Scientist: The target is a HEAT repeat protein from Clostridia: MRYICPVCFKIAEVGEEKCSNCGYDFKNISDDDYSEKLIKALNHPDYNVAYMAAKIIGELKIKKAEGELIKYLQNSVKTRKDPYIEQMVVWALGEIGGEKSYKFLLKNRDKFSILTKNIIEDSLKKIKTRMANKEGEAIGK

The starting design is a 63-residue minibinder: GNEELKEEIESRIDDLTLEGLFDFFELQKKILVRNDELKEAFFEVLDEQSDEVKELARKVFSQ

Structure prediction before any mutation:
Amino acid sequence: MRYICPVCFKIAEVGEEKCSNCGYDFKNISDDDYSEKLIKALNHPDYNVAYMAAKIIGELKIKKAEGELIKYLQNSVKTRKDPYIEQMVVWALGEIGGEKSYKFLLKNRDKFSILTKNIIEDSLKKIKTRMANKEGEAIGK
Amino acid sequence: GNEELKEEIESRIDDLTLEGLFDFFELQKKILVRNDELKEAFFEVLDEQSDEVKELARKVFSQ
């Protein structure tokens, strides 16, 4: 698994204690602070940084990023930007999203390329399963 | 369908640097396990790629 450094945004490997580029000590950042830096990085002008931010948000299950991921896709539909980041963002919504993400993806899936639509279908399945599990837990209690 | 999906996959491979291609293959690996249509299309495209591209894919998918 790869990270990005929260200070310089260079790629780092799991197990590194310090950023090899800027020397930032990874032990010095809280999970909340890292999450906030990742969410901000979604709008980074370097698309490799934005791509990695979306990937890590999904891998670490950073649920508070849901709104910003949806906003990213709304802007992408309007500007027809960068499909590589779109696809990672769609995947990340599959990992963390709920009803808001489900409705957005369902309504908008045909506005994206065939490859992105294919990833949307996978994410829709994951979100639907997650919503069904939450509903089952509530009923069972 | 399948032909349109293959054309887009091929276009992505052609447009990416090797670093970007590693990330693209890693994303596909996360999805292919659950998506037979994508899996079929993806590997059909991969068979036609250069040895360098195939070797990178082998490293990603053999993990």

How does it sit?

Colleague: The structures and outcomes here are all computed, with no measurements behind them. On the binder's first helix, Leu5 and Ile9 rest against target Leu115, and Glu8 hydrogen-bonds to target Ser113 and the backbone of Ile114 and Leu115. On its second, Leu27 and Ile31 cover target Gln87, Met88, Trp91 and Ile119. Binder Asp23, Glu26, Lys30 and Arg34 form salt bridges with target Arg2, Lys55, Glu59 and Asp122, respectively.

Scientist: With that as the baseline, what is the net effect of p.Gln28Phe on binding?

Colleague: Essentially none is predicted. The ring settles against target Leu115, which the glutamine only grazes, but the added hydrophobic contact brings no clear benefit. The baseline stays.

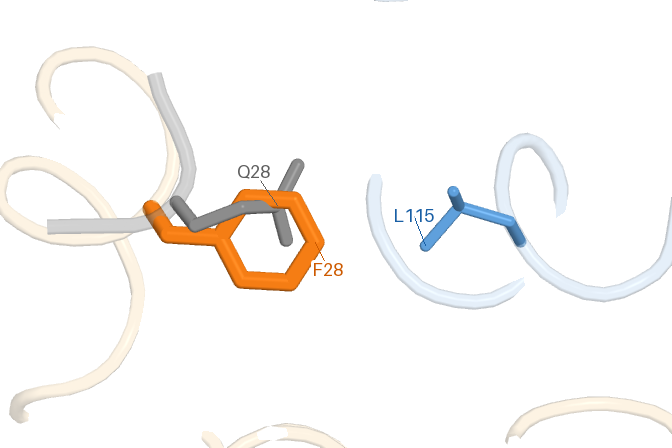
p.Gln28Phe beside target Leu115, with the old side chain gray, the new one orange and target residues blue. Only one of the repeated predictions is pictured each time, with dashes for its possible hydrogen bonds; a bond that most other predictions lack is treated as absent in the text.

Scientist: How does p.Asp15Ser+p.Leu27Tyr+p.Lys30Arg affect the favourability of binding?

Colleague: It falls sharply in the prediction, leaving no reliable pose. Binder Leu27 fits against target Gln87, Met88 and Trp91, where tyrosine may be too bulky, though the other mutations could contribute.

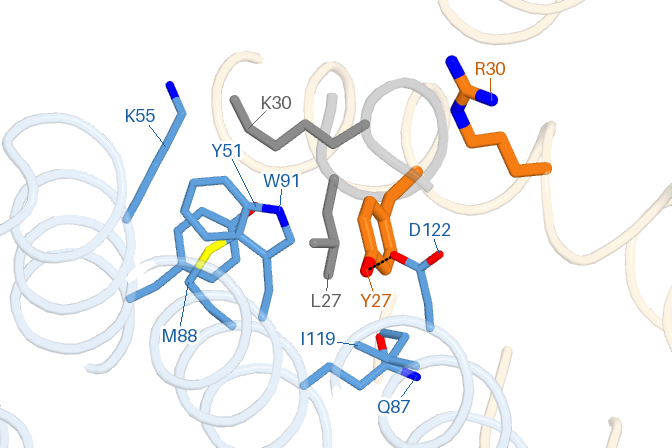
p.Leu27Tyr and p.Lys30Arg near target Gln87, Met88 and Trp91.

Scientist: So if I introduce p.Glu4Leu+p.Ile9Pro+p.Ile31Val, does binding go down?

Colleague: Yes, predicted binding drops steeply, and the placement is uncertain. Proline is my main suspect: it removes the isoleucine that meets target Leu115, and it lacks the backbone hydrogen a helix needs.

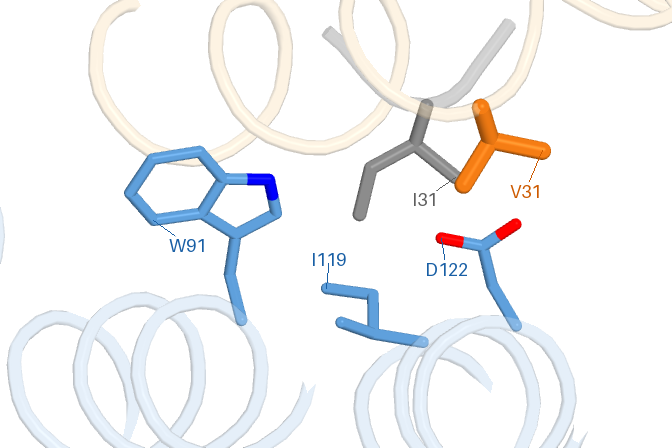
p.Ile31Val, laid onto the baseline pose, near target Trp91, Ile119 and Asp122.

Scientist: Does p.Leu38Asn improve binding?

Colleague: No, it is predicted to make it worse. This third-helix leucine only brushes target Leu115 and Asn118. Asparagine keeps just the light touch on Leu115, and binder Ile31 loses its contact with target Asp122. Perhaps a hydrophobic side chain here supports the neighbouring helix.

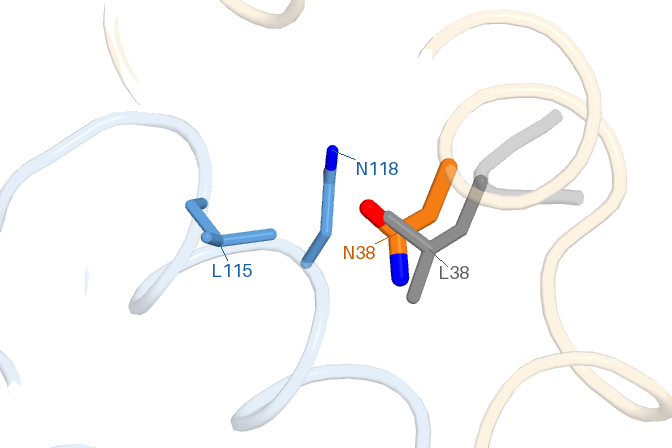
p.Leu38Asn near target Leu115 and Asn118.

Scientist: Is p.Arg34Tyr a tighter or a looser binder than the baseline?

Colleague: Looser, as modelled. The arginine pairs with target Asp122 and lies against Lys126, whereas tyrosine only skims those residues and Lys125. This charged patch may prefer a flexible, positive side chain to a neutral ring.

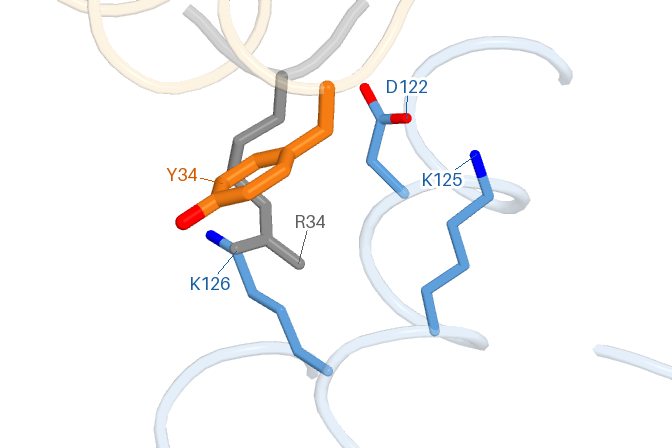
p.Arg34Tyr near target Asp122, Lys125 and Lys126.

Scientist: What is the net effect of p.Leu16Asn+p.Phe24Trp+p.Lys30Phe?

Colleague: A large predicted loss, with no dependable pose. The variant puts a polar group where leucine meets target Tyr84, enlarges the ring against Leu115, and removes the charge that pairs with Glu59. Any of these could matter.

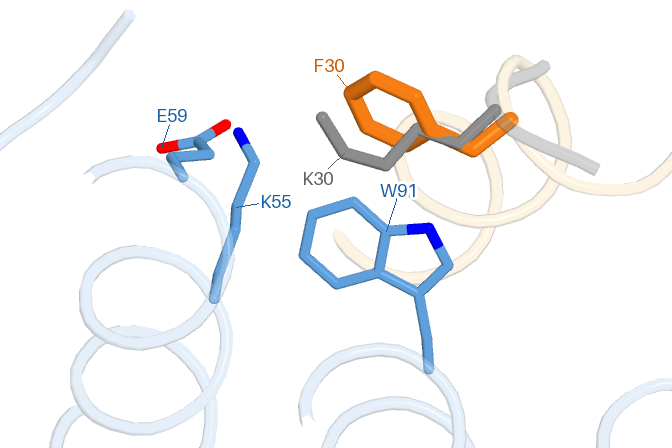
p.Lys30Phe near target Lys55, Glu59 and Trp91.

Scientist: How does binding respond to p.Glu8Leu+p.Asp15Asn+p.Phe24Val?

Colleague: It is computed to be far less favourable, and no clear pose emerges. Leucine cannot make the glutamate's hydrogen bonds to the target around Ser113, and valine offers Leu115 much less surface than phenylalanine. Both are plausible causes.

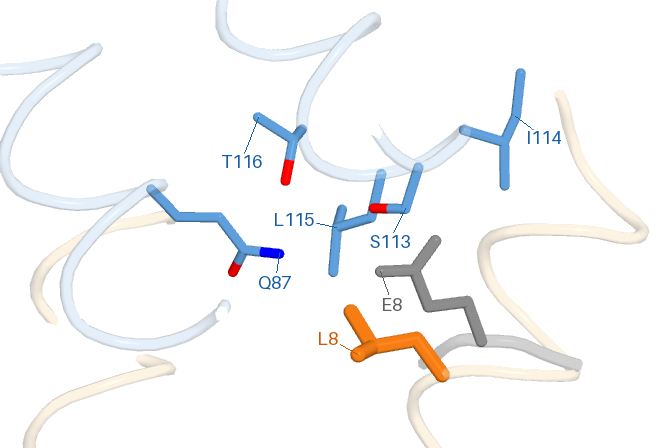
p.Glu8Leu, laid onto the baseline pose, near target Ser113, Ile114 and Leu115.

Scientist: If I introduce p.Glu10Ala+p.Asp15Lys+p.Phe22Glu, does binding drop?

Colleague: Yes, it is expected to. None of the original residues has a firm target contact, and the new Lys15 hardly reaches target Asp82. Binder Leu27 gains target Ile119, while binder Ile9 loses Leu115. The helices may shift, but the contacts don't settle the cause.

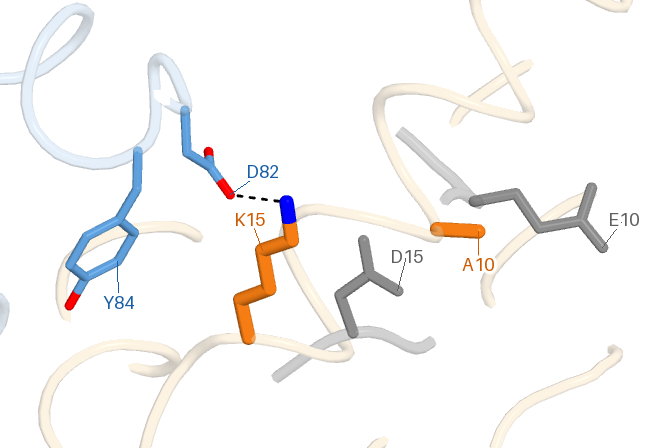
p.Asp15Lys and p.Glu10Ala, with target Asp82 and Tyr84.

Scientist: Does p.Ile31Glu+p.Arg34Lys+p.Ala57Gly improve binding?

Colleague: No, the prediction is much worse, without a trustworthy pose. Binder Ile31 lies against target Trp91, Ile119 and Asp122. Glutamate would bring a negative charge beside hydrophobic residues and another acid, a likely problem, though it isn't tested alone.

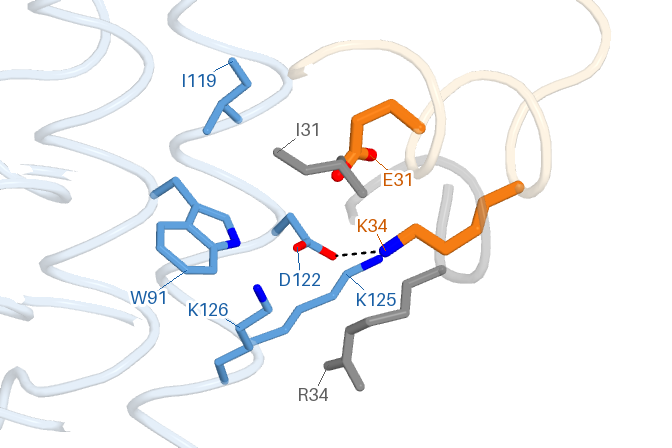
p.Ile31Glu and p.Arg34Lys near target Trp91, Ile119 and Asp122.

Scientist: Is p.Arg12Met+p.Thr17Asp+p.Glu19Phe+p.Gln28Phe tighter or looser?

Colleague: Tighter in the prediction, so it becomes the baseline. Met12 keeps the arginine's contact with target Tyr84 and adds Pro83, ring surfaces that suit a flexible nonpolar chain. Asp17 grazes target Tyr47, Phe19 has no steady partner, and Phe28 meets Leu115. Since p.Gln28Phe alone is neutral, the gain probably involves the others.

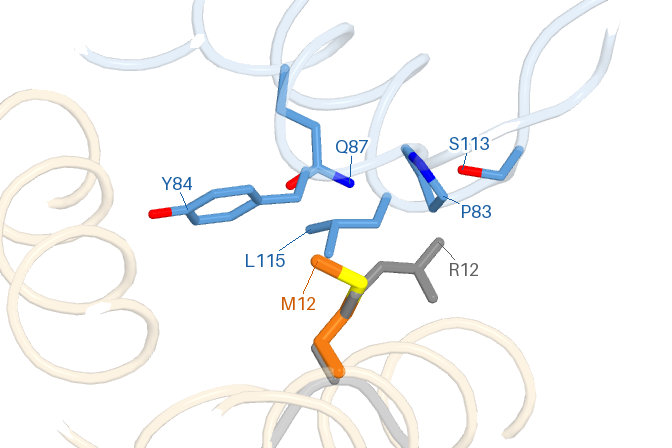
p.Arg12Met beside target Pro83 and Tyr84.

Scientist: What is the net effect of p.Glu4Val+p.Glu8Phe+p.Leu16Trp+p.Gly20Ser on this baseline?

Colleague: A heavy predicted loss, with the pose unresolved. Phenylalanine cannot replace the hydrogen bonds of binder Glu8, and the larger side chains at binder positions 16 and 20 may crowd target Tyr84.

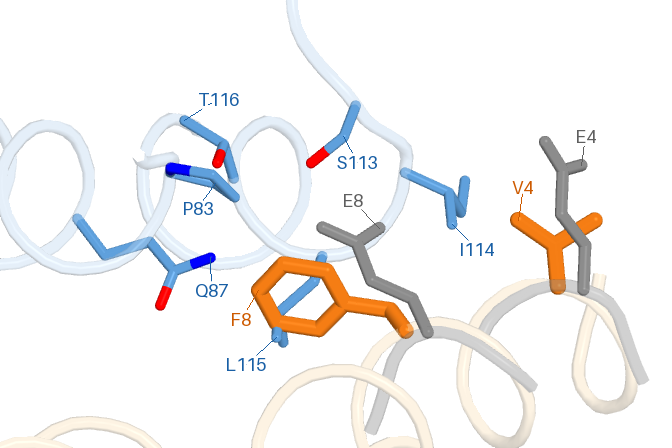
p.Glu8Phe and p.Glu4Val, laid onto the baseline pose, near target Ser113, Ile114 and Leu115.

Scientist: How is the favourability of binding affected by p.Phe24Leu+p.Leu27Ile+p.Leu38Phe?

Colleague: It plunges in the prediction, and the binder has no convincing placement. All three stay hydrophobic, so shape may be the issue. Leucine is smaller than the ring against target Leu115, isoleucine branches earlier than the leucine against Met88 and Trp91, and Phe38 adds bulk.

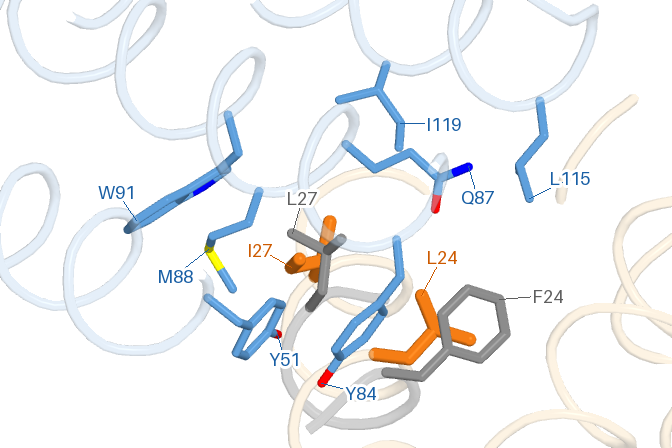
p.Leu27Ile and p.Phe24Leu near target Met88, Trp91 and Leu115.

Scientist: So does binding go down with p.Glu4Leu+p.Glu8Ile+p.Phe24Tyr?

Colleague: Yes, by a wide predicted margin, with no reliable pose. The glutamate's hydrogen bonds at binder position 8 are again impossible, and tyrosine adds a hydroxyl to a ring that meets nonpolar target Leu115. Their effects can't be separated.

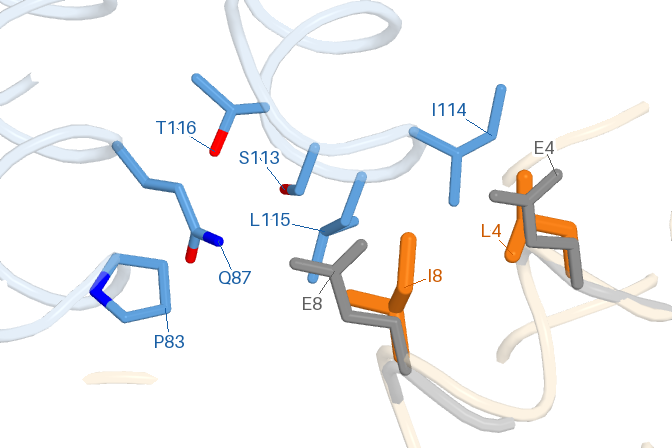
p.Glu8Ile and p.Glu4Leu, laid onto the baseline pose, near target Ser113, Ile114 and Leu115.

Scientist: Does p.Glu8Leu+p.Ile31Leu+p.Leu38Ile improve binding?

Colleague: No, it is modelled as far worse, and the pose is uncertain. Two mutations merely swap isomers, so I suspect the loss of binder Glu8, whose carboxylate suits the target's Ser113 and neighbouring backbone.

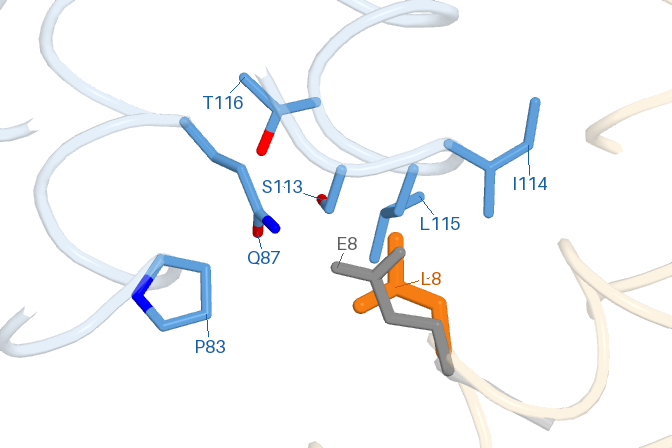
p.Glu8Leu, laid onto the baseline pose, near target Ser113, Ile114 and Leu115.

Scientist: Is p.Asp23Asn tighter or looser than the baseline?

Colleague: Tighter, by prediction, and it is carried forward. Asparagine gives up the salt bridge to target Arg2 but keeps the packing and backbone hydrogen bond with Tyr51. It also nestles against Tyr84 and hydrogen-bonds to it. Binder Phe19 now reaches target Ile11, Asn48 and Met52. The neutral amide seems to allow a closer fit here, outweighing losses that include binder Lys30's bridge to target Glu59.

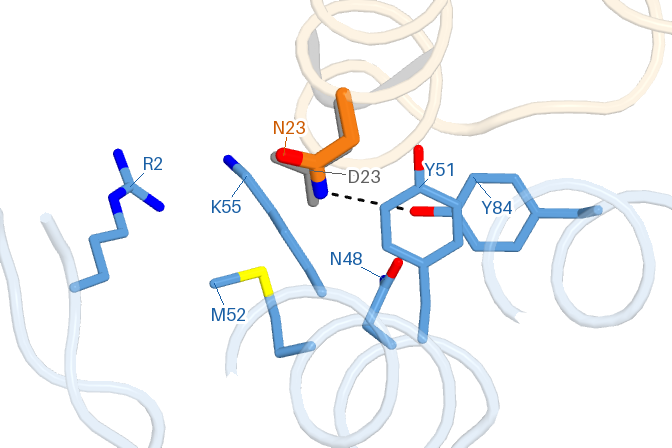
p.Asp23Asn among target Arg2, Tyr51 and Tyr84.

Scientist: What is the net effect of p.Asn23Tyr+p.Lys30Ala+p.Ile31Lys+p.Leu38Ile?

Colleague: A large computed loss, with no settled pose. Tyrosine may not fit where asparagine meets target Tyr51 and Tyr84. Alanine also shortens the side chain resting on Trp91, and lysine brings a charge toward Ile119, so there are several candidates.

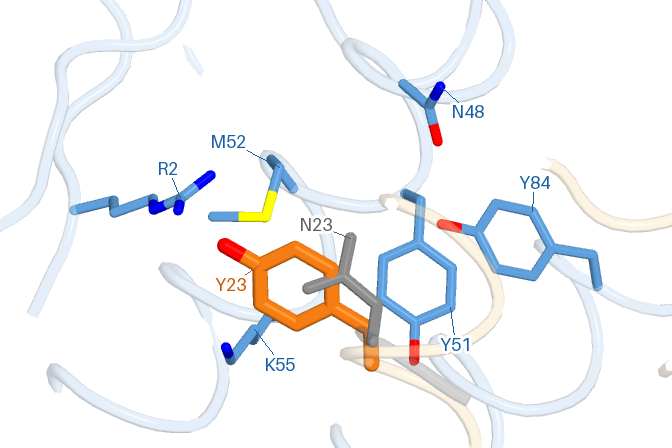
p.Asn23Tyr, laid onto the baseline pose, near target Tyr51 and Tyr84.

Scientist: How does p.Glu4Ala+p.Phe19Glu+p.Ile31Val+p.Leu46Ile affect the favourability of binding?

Colleague: It is predicted to be about unaffected, so the baseline stays. Ala4 only grazes target Ile114, and Glu19 keeps Asn48 while losing Arg2, Ile11 and Met52. Val31 still meets Ile119 and Asp122, and binder Phe42 gains target Leu115. Gains and losses may cancel.

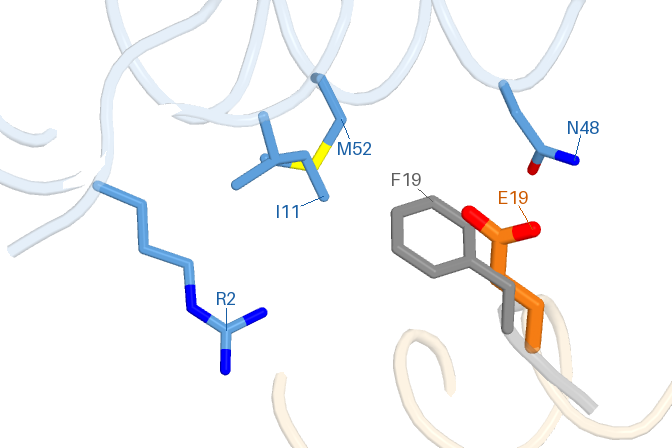
p.Phe19Glu near target Arg2, Ile11, Asn48 and Met52.

Scientist: If I introduce p.Leu46Ile+p.Leu56Ile+p.Ser62Gly, does binding go down?

Colleague: No, predicted binding goes up, making this the baseline. None of these positions steadily touches the target, but binder Phe42 gains Leu115, as in the previous variant, which shares p.Leu46Ile. Repacking within the binder could explain that, though no mutation is isolated.

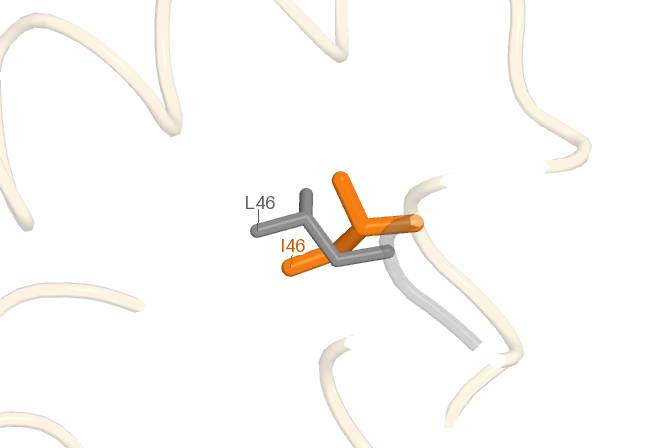
p.Leu46Ile, with no target residue close enough to draw.

Scientist: Does p.Ile31Leu+p.Arg34Lys+p.Asn35Asp improve binding?

Colleague: Yes, in the prediction, and it is kept. Leu31 contacts target Asn118, Ile119 and Asp122, where the isoleucine in this baseline reaches only Asp122. Lys34 loses the salt bridge to Asp122 but also the arginine's close approach to positively charged target Lys126. Asp35 loses the hydrogen bond to Asn118. Binder Leu27 gains target Ile119, while Lys30 leaves Trp91. Better packing may outweigh the lost polar bonds.

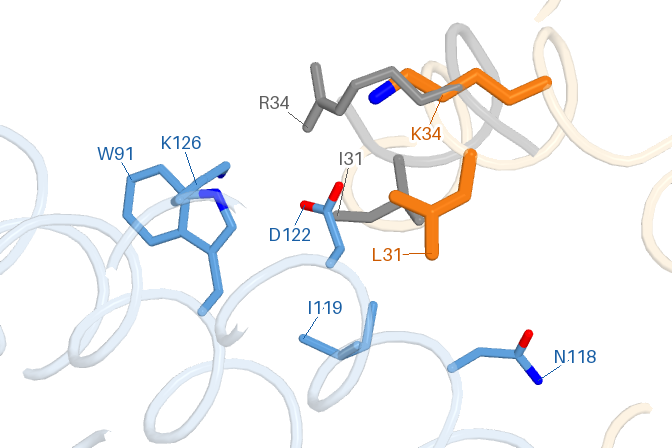
p.Ile31Leu and p.Arg34Lys near target Asn118, Ile119, Asp122 and Lys126.

Scientist: Which design comes out best overall?

Colleague: That last variant, predicted to bind far better than the start, with a confidently modelled interface: GNEELKEEIESMIDDLDLFGLFNFFELFKKLLVKDDELKEAFFEVIDEQSDEVKEIARKVFGQ

It carries p.Arg12Met+p.Thr17Asp+p.Glu19Phe+p.Asp23Asn+p.Gln28Phe+p.Ile31Leu+p.Arg34Lys+p.Asn35Asp+p.Leu46Ile+p.Leu56Ile+p.Ser62Gly.

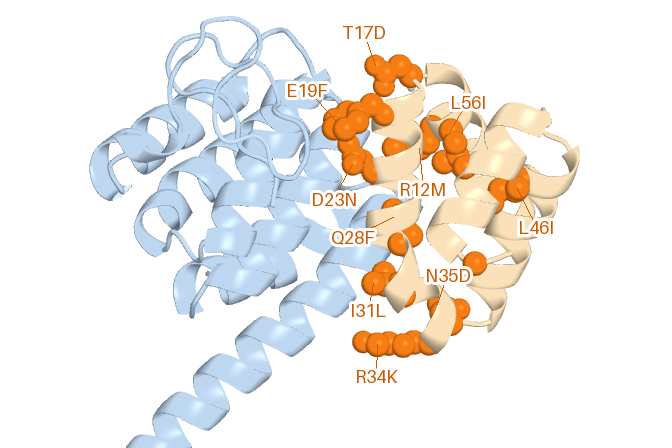
The final complex, with the target pale blue, the binder pale orange and side chains that differ from the start as orange spheres.

Scientist: So what does this target want from a binder?

Colleague: The predictions favor hydrophobic cover for target Leu115, supplied by binder Leu5, Ile9, Phe24, Phe28 and Phe42. Leucines at binder positions 27 and 31 suit the adjoining surface from target Met88 and Trp91 to Ile119. Binder Met12 and Leu16 cover target Tyr84, and Phe19 reaches Ile11 and Met52, though that ring appears replaceable.

Among polar groups, they favor binder Glu8 against target Ser113 and the adjacent backbone, and a neutral asparagine at position 23 against Tyr51 and Tyr84. Binder Asp17 adds hydrogen bonds to target Tyr47 and Asn48. The starting salt bridges appear dispensable, since none survives in the final interface.

The predictions argue against asparagine at binder position 38 and tyrosine at 34. They also discourage replacing Glu8, Phe24 or Leu27, charging position 31, or putting proline in the first helix, although those warnings all rest on variants with several mutations.